The surface this nanobody covers is a patch of helices and loops where acidic side chains sit among leucines, methionines and aromatic rings. It belongs to the phosphopantetheine attachment site protein of [Clostridium] aminophilum, and the sequence here may be just one domain of it.

Target: MKEMKAEPELKEVAEAIGRALEMDPEGIRENTVFTEDLYADSFDMAMILTEADETFGTMLPTELAETLITVRDLMDAIRMYRDLPAPEKPVRWFSGREY

Starting nanobody: EVQLVESGGGLVQPGGSLRLSCVGSGRTDDIGLMGWYRQAPGQEPEFLARIKRDGSTNYADSVKGRFTISRDLAKSTVYLQMDYLKPEDTAVYYCNARLRRTIGIAWGQGTQVTVSS

A model of the two together, with the target as the first chain:
Amino acid sequence: MKEMKAEPELKEVAEAIGRALEMDPEGIRENTVFTEDLYADSFDMAMILTEADETFGTMLPTELAETLITVRDLMDAIRMYRDLPAPEKPVRWFSGREY
Amino acid sequence: EVQLVESGGGLVQPGGSLRLSCVGSGRTDDIGLMGWYRQAPGQEPEFLARIKRDGSTNYADSVKGRFTISRDLAKSTVYLQMDYLKPEDTAVYYCNARLRRTIGIAWGQGTQVTVSS
Repeated sequence: MKEMKAEPELKEVAEAIGRALEMDPEGIRENTVFTEDLYADSFDMAMILTEADETFGTMLPTELAETLITVRDLMDAIRMYRDLPAPEKPVRWFSGREY
Repeated sequence: EVQLVESGGGLVQPGGSLRLSCVGSGRTDDIGLMGWYRQAPGQEPEFLARIKRDGSTNYADSVKGRFTISRDLAKSTVYLQMDYLKPEDTAVYYCNARLRRTIGIAWGQGTQVTVSS
């Protein structure tokens, strides 16, 4: 069963951030500011985007690492890029099965 | 509260090696992610490497293959092995540690690395 939510839950996004920064996700809120509240630099943001892509099945543009300000902004970006269609040319099936 | 102290900097010839150490003290069980940065005069700080408690690492492209980060959890210490050093690696090197339970980050005082013939 795949996660099919168009909008991510805050809890899931906070957990992805926690994995990227190796911190407890408690206290991360929608209005949390990455630079001021989490002390995230641009490399930290790149890792957060990577964790979000893995968690939500997205391909977030790398440019977002420099433009997202709040956790809400990240949640909105995830929602937007979840709605984009899958690529037309899938890679061959070497693994053969799902996950 | 967590304090970090770097050591191991110095003067080295091009092509040489150095190993930096960063020792944590205080509430060291709260330390999660650790990393290394550097700053040369007139330059912005540059991320080099980071390491999680499980040993997984990430490196900046500029140092990949030459620098190796490692840690000893029992000693609350992170290391940076720097090989094939170039004059461009001359900088003050800083370690940092992100706190797991409270939102916070600790920085060391920095250690000077100078690569010159």

The structures are computed models, and every binding verdict is a prediction drawn from them, with nothing measured. Residues are numbered sequentially along each chain, not by an antibody scheme. Each step makes one or more replacements in the parent, meaning the best design so far.

Step 1 is p.Gly104Asp, and one would expect this variant to bind more weakly than the parent. Gly104, in CDR3, only grazes target Tyr39, and the aspartate does the same, so the contacts don't explain the drop. Extra negative charge may simply be unwelcome near an acidic target.

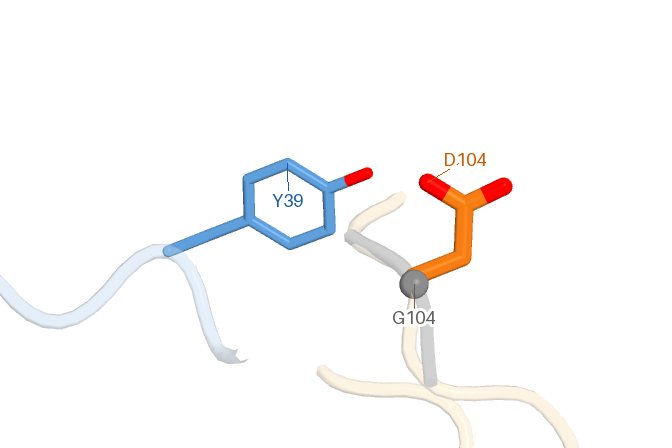
The p.Gly104Asp replacement beside target Tyr39, with the old residue in gray, the new in orange and the target in blue. Each close-up shows one of several predicted models, with close polar atoms joined by dashes; the discussion ignores those that don't recur across predictions.

Step 2 combines p.Leu33Phe/p.Gly104Ala/p.Ile105Leu, and the modelled complex appears far less stable than the parent's. In the parent, CDR1 Leu33 rests against target Leu21 and hydrogen-bonds through its backbone to target Glu22, while CDR3 Ile105 leans on target Tyr39. The variant has no reliable bound model, and this step cannot assign the loss to any one replacement.

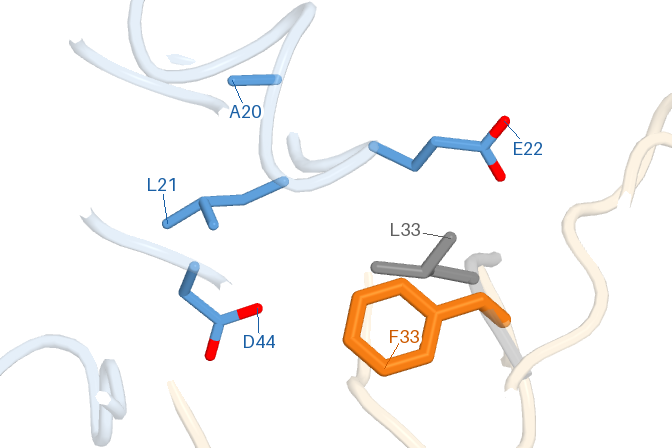
The p.Leu33Phe replacement with target Ala20, Leu21, Glu22 and Asp44.

Step 3 sets p.Leu33Pro against the parent, and its predicted binding is judged far worse. No trustworthy binding geometry emerges. Proline lacks an amide hydrogen and restricts the backbone, so it plausibly disturbs both the main-chain bond to target Glu22 and the fit against target Leu21.

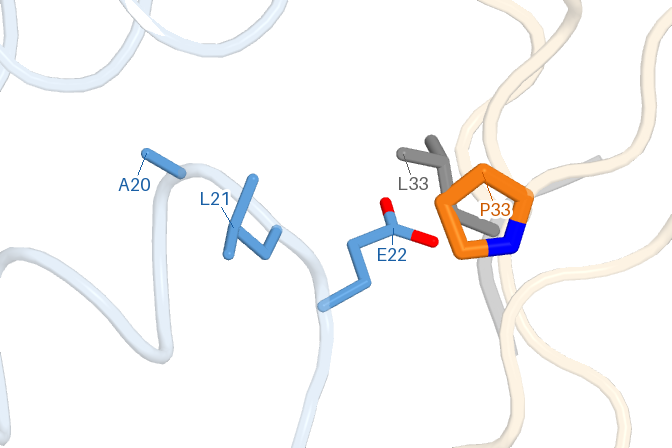
The p.Leu33Pro replacement with target Ala20, Leu21 and Glu22.

In step 4, p.Lys52Glu makes the predicted interaction much weaker than the parent's. Lys52, in CDR2, donates a hydrogen bond to the backbone of target Arg19 and lies against target Glu22. Glutamate cannot donate that bond and would put one acid beside another, which may be why the variant finds no convincing placement.

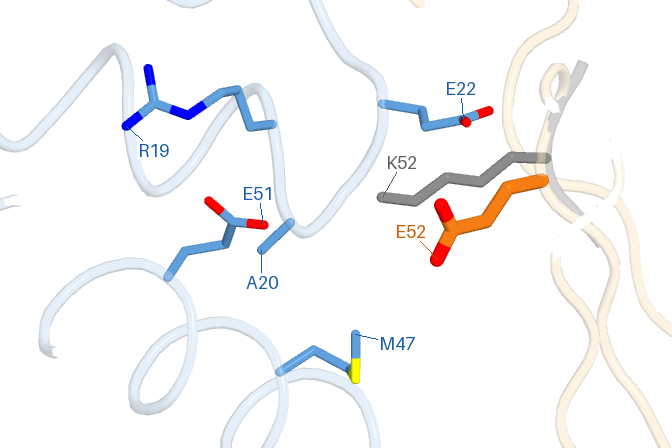
The p.Lys52Glu replacement among target Arg19, Ala20, Glu22, Met47 and Glu51.

Step 5 is p.Arg50Ile/p.Asn58Asp/p.Ile103Val, which one would expect to bind far more weakly than the parent. The parent's CDR2 Arg50 bonds to the backbone of target Ala20 and touches target Phe43 and Met47. Binder Asn58 also meets that phenylalanine, and CDR3 Ile103 nestles against target Met23, Leu38 and Tyr39. The variant cannot be placed with confidence. Its shift toward negative charge is one suspect, but the three effects can't be separated.

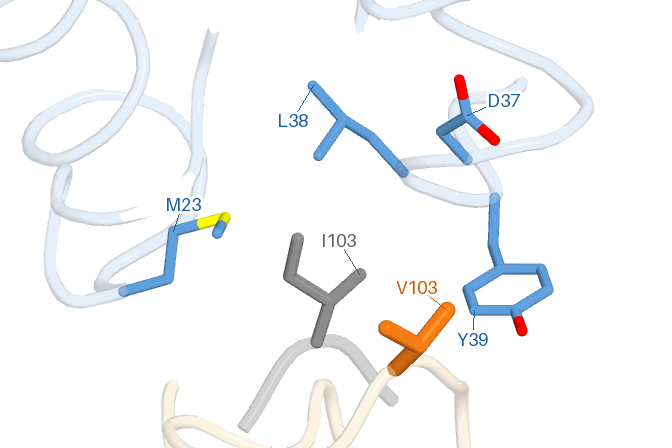
The p.Ile103Val replacement laid onto the parent's pose, near target Met23, Asp37, Leu38 and Tyr39.

Carrying p.Arg98Ile in step 6, the computed complex appears much less stable than the parent's. Arg98 in CDR3 does several jobs on the target: it lies along Leu21, hydrogen-bonds to the backbones of Leu38 and Tyr39, and forms a salt bridge with Asp44. There is no dependable model of the variant, but a short hydrocarbon side chain could make none of those polar links.

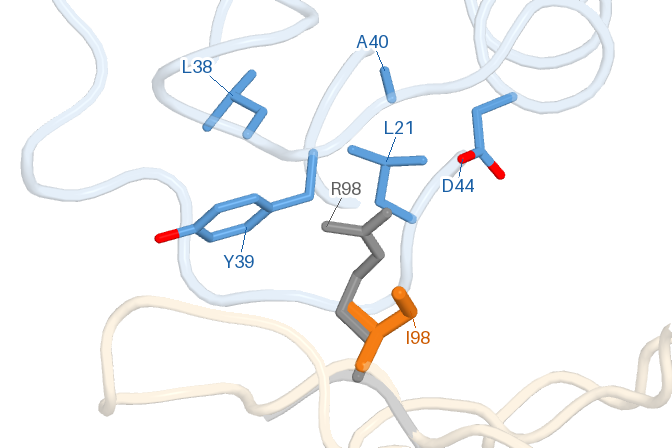
The p.Arg98Ile replacement laid onto the parent's pose, with target Leu21, Leu38, Tyr39 and Asp44.

Step 7 compares p.Asn58Gln with the parent, and predicted binding is judged worse. The longer CDR2 amide keeps its contact with target Phe43 and also reaches target Met47. Meanwhile binder Arg50 trades its bond to the backbone of target Ala20 for a salt bridge with target Asp41. Nothing here clearly accounts for the decline, a reminder that an added contact need not be a gain.

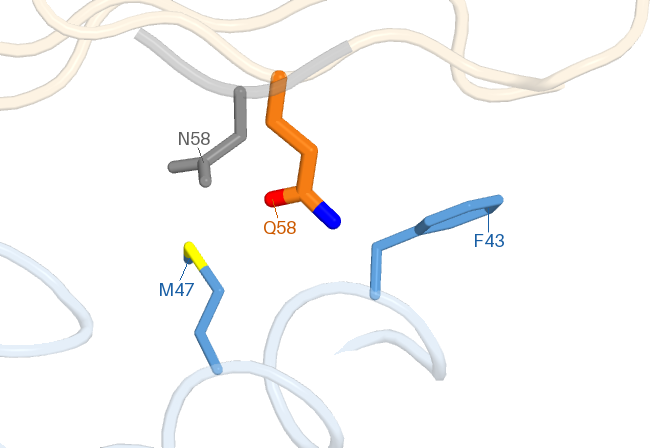
The p.Asn58Gln replacement beside target Phe43 and Met47.

In step 8, p.Gly32Asn makes the modelled interaction far weaker than the parent's. Gly32 in CDR1 hardly meets target Glu22, and the variant's position on the target is uncertain, so contacts say little. The loop may need a backbone shape that glycine allows, or there may be no room for a side chain.

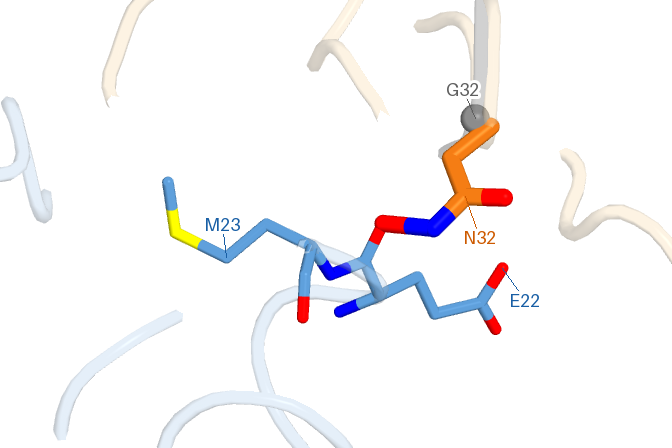
The p.Gly32Asn replacement near target Glu22 and Met23.

Step 9 is p.Thr57Ala/p.Arg100Tyr/p.Ile103Lys, and one would expect it to bind more tightly than the parent. In CDR3, Tyr100 keeps the arginine's backbone-to-backbone bond with target Asp24 and adds packing along target Glu22, Met23 and Asp24. Binder Lys103 still touches target Met23 and Leu38, exchanges target Tyr39 for Ile28, and hydrogen-bonds to the backbones of target Asp24 and Glu26. Lysine seems suited to this spot because its carbon chain can pack while its amine reaches carbonyls. CDR2 position 57 has no consistent target contact before or after.

Elsewhere, binder Leu33 gains target Met47, binder Arg98 gains target Met23, and binder Arg50 swaps its bond to target Ala20 for a salt bridge with target Asp41. No single replacement can take the credit, and all three go forward in the new parent.

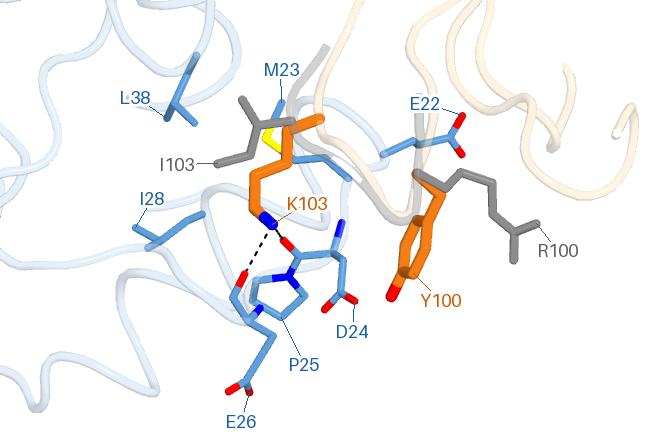
The p.Arg100Tyr/p.Ile103Lys replacements with target Glu22 through Glu26, Ile28 and Leu38.

With p.Arg53Ile in step 10, the modelled complex appears less stable than the parent's. Either residue at this CDR2 position touches target Glu22 and bonds to it through the binder backbone. Since the contacts are unchanged, my inference is that arginine's positive charge helps near that glutamate.

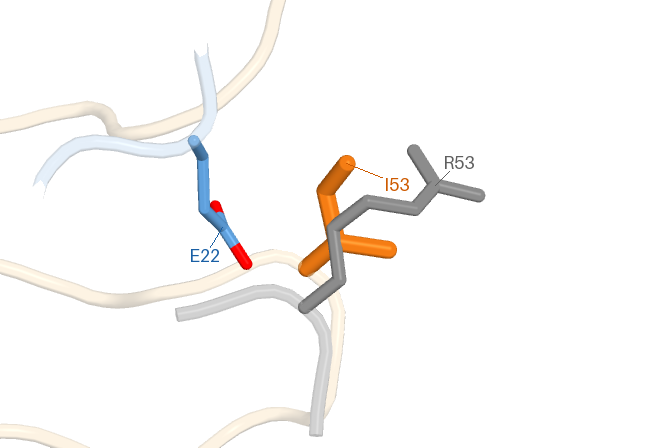
The p.Arg53Ile replacement beside target Glu22.

Step 11 weighs p.Tyr100Asn against the parent, and its computed binding is judged far worse. Asparagine keeps the main-chain bond to target Asp24 and even adds a bond to that residue's backbone, but it no longer covers target Glu22. Binder Leu33 also loses target Met47, and binder Arg50 loses salt bridges to target Asp41 and Asp44. The broad ring may help seat the whole nanobody in a way a small amide cannot.

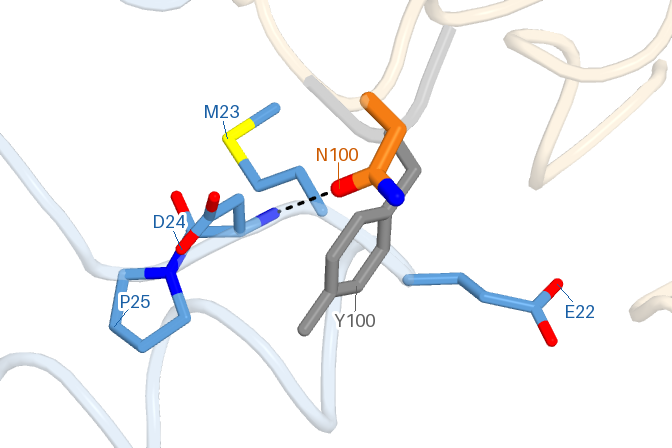
The p.Tyr100Asn replacement with target Glu22, Met23, Asp24 and Pro25.

In step 12, p.Leu33Phe alone leaves the predicted interaction about as strong as the parent's. Phenylalanine preserves the contact with target Leu21 and the backbone bond to target Glu22, but loses target Met47. Binder Lys52 gains a bond to the backbone of target Ala20, while binder Arg50 lets go of target Asp41 and Met47, and binder Arg98 drops its bond to target Tyr39. The ring is tolerated in this background, which suggests it was not the sole trouble in step 2. The parent keeps leucine.

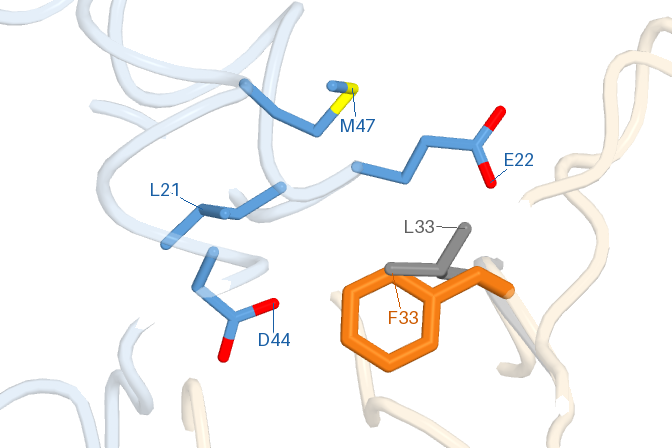
The p.Leu33Phe replacement with target Leu21, Glu22, Asp44 and Met47.

Step 13 is p.Gly32Asp, expected to bind much more weakly than the parent. As with asparagine, replacing a glycine that only brushes target Glu22 leaves no credible bound arrangement. Repulsion could contribute, but the neutral amide also fares badly, so size or backbone geometry is the likelier common cause.

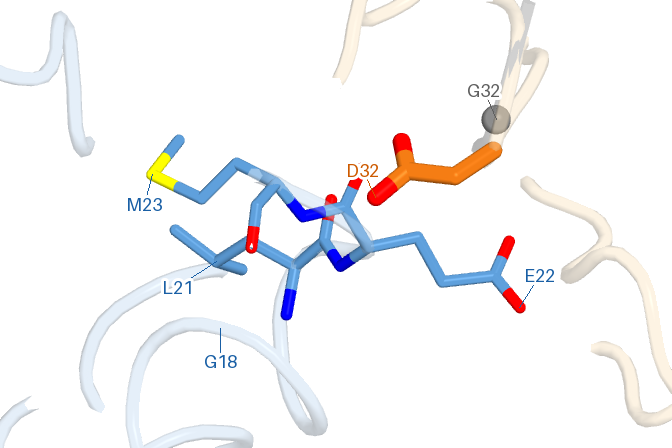
The p.Gly32Asp replacement laid onto the parent's pose, near target Gly18, Leu21, Glu22 and Met23.

Carrying p.Asn58Tyr in step 14, the computed complex appears more stable than the parent's. In this parent, Asn58 scarcely reaches target Met47, whereas tyrosine settles against it, although binder Arg98 loses its bond to the backbone of target Tyr39. Aromatic rings pair well with methionine. Glutamine reaches the same residue in step 7 without benefit, so the flat ring may matter more than length, though the backgrounds differ. Tyr58 joins the parent.

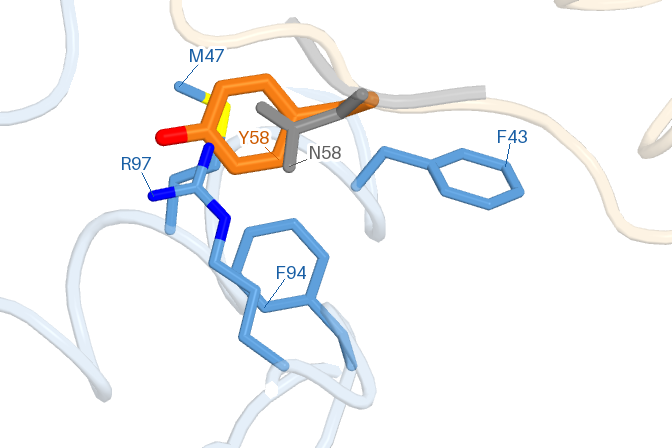
The p.Asn58Tyr replacement with target Phe43, Met47, Phe94 and Arg97.

Step 15 compares p.Arg53Gly with the parent, and predicted binding comes out worse. The backbone bond to target Glu22 survives, but the packing against it goes. New contacts from binder Tyr58 to target Phe43 and from binder Arg98 to the backbone of target Tyr39 apparently don't compensate. Together with the isoleucine result, this points to a role for the long, positive side chain.

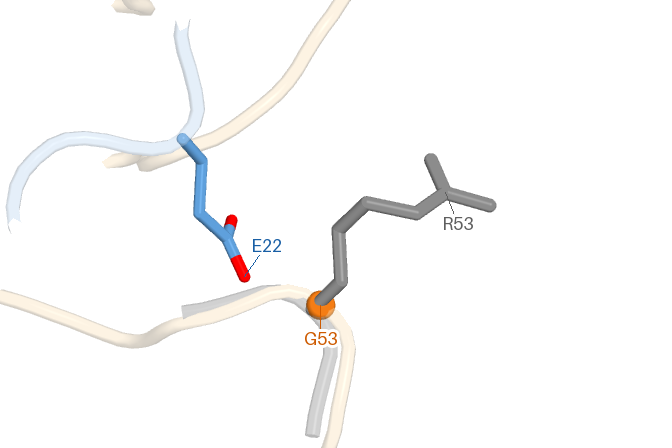
The p.Arg53Gly replacement beside target Glu22.

In step 16, p.Gly32Lys/p.Lys52Ile/p.Tyr100Val makes the modelled interaction far weaker than the parent's. The binder gives up the glycine beside target Glu22, the amine that bonds to target Arg19, and the ring lying along target Glu22 to Asp24. Each position is sensitive in earlier steps, and without a reliable structure the blame can't be divided.

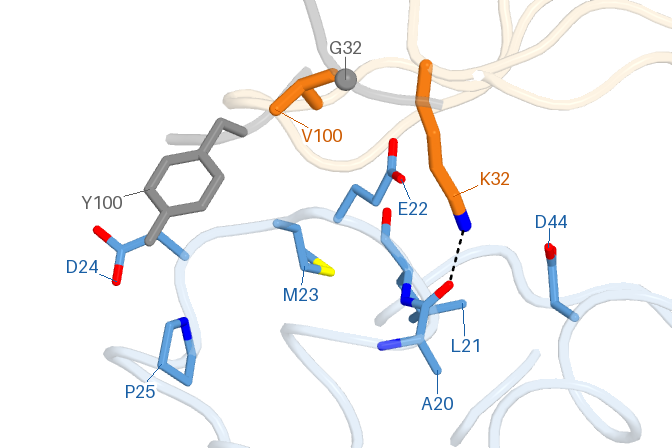
The p.Gly32Lys/p.Tyr100Val replacements with target Ala20 through Pro25 and Asp44.

Step 17 is p.Tyr58Phe/p.Arg98Tyr/p.Tyr100Val, and one would expect much weaker binding than the parent's. The variant has no well-defined position on the target. Phenylalanine could in principle still cover target Met47, but tyrosine cannot reproduce binder Arg98's salt bridge with target Asp44, and valine offers less surface than binder Tyr100. Those two losses are plausible causes, though neither is isolated here.

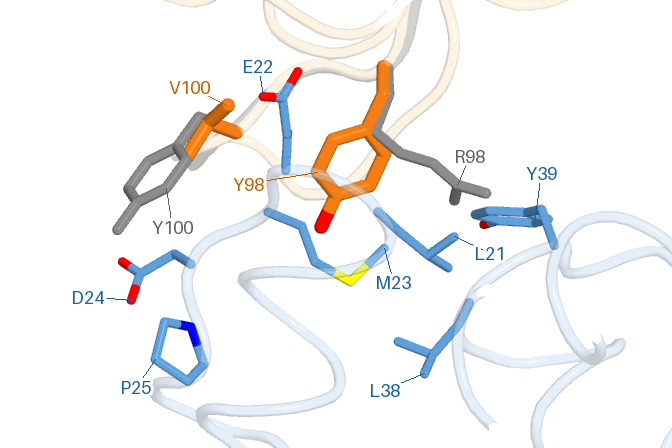
The p.Arg98Tyr/p.Tyr100Val replacements laid onto the parent's pose, with target Leu21 through Pro25, Leu38 and Tyr39.

With p.Gly104Lys in step 18, the modelled complex appears more stable than the parent's. Where glycine only skims target Tyr39, lysine lies against it. Its carbon chain probably supplies useful packing, and the contrast with aspartate in step 1 suggests that positive charge helps too. The replacement is kept.

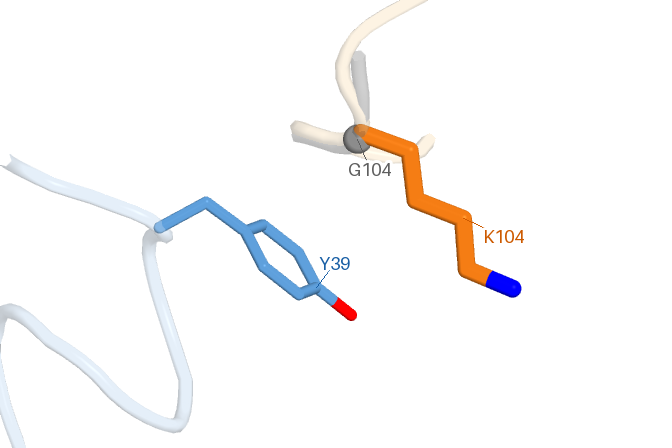
The p.Gly104Lys replacement beside target Tyr39.

The best design overall carries p.Thr57Ala/p.Asn58Tyr/p.Arg100Tyr/p.Ile103Lys/p.Gly104Lys. It is predicted to bind far better than the starting nanobody, and its interface is modelled with confidence.

Final nanobody: EVQLVESGGGLVQPGGSLRLSCVGSGRTDDIGLMGWYRQAPGQEPEFLARIKRDGSAYYADSVKGRFTISRDLAKSTVYLQMDYLKPEDTAVYYCNARLYRTKKIAWGQGTQVTVSS

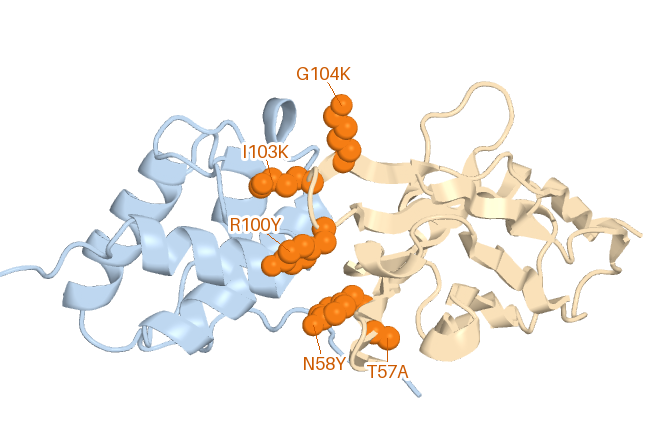
The whole final complex, with the target in pale blue, the binder in pale orange and the side chains that differ from the start as orange spheres.

The predictions favor a binder that offers this target positive, hydrogen-bonding side chains for its acids and backbone carbonyls, and rings for its methionines. In CDR3, that means Arg98 paired with target Asp44, Tyr100 along target Glu22 to Asp24, and Lys104 with Ile105 on target Tyr39. Binder Lys103 reaching the target's loop backbone and binder Arg50 bridging target Asp41 and Asp44 fit the pattern, though neither is tested alone.

In CDR2, the models prefer Lys52 and Arg53 around target Glu22, and Tyr58 on target Met47. In CDR1, they favor glycine at 32 and leucine or phenylalanine at 33, against target Leu21. The binder's framework Tyr37 and Phe47 meet target Asp41 and Phe43 but are never varied. On the binder, the predictions argue against acids at 52 or 104, a side chain at 32, proline at 33, a small residue in place of Tyr100, and removing the positive charge at 52, 53 or 98.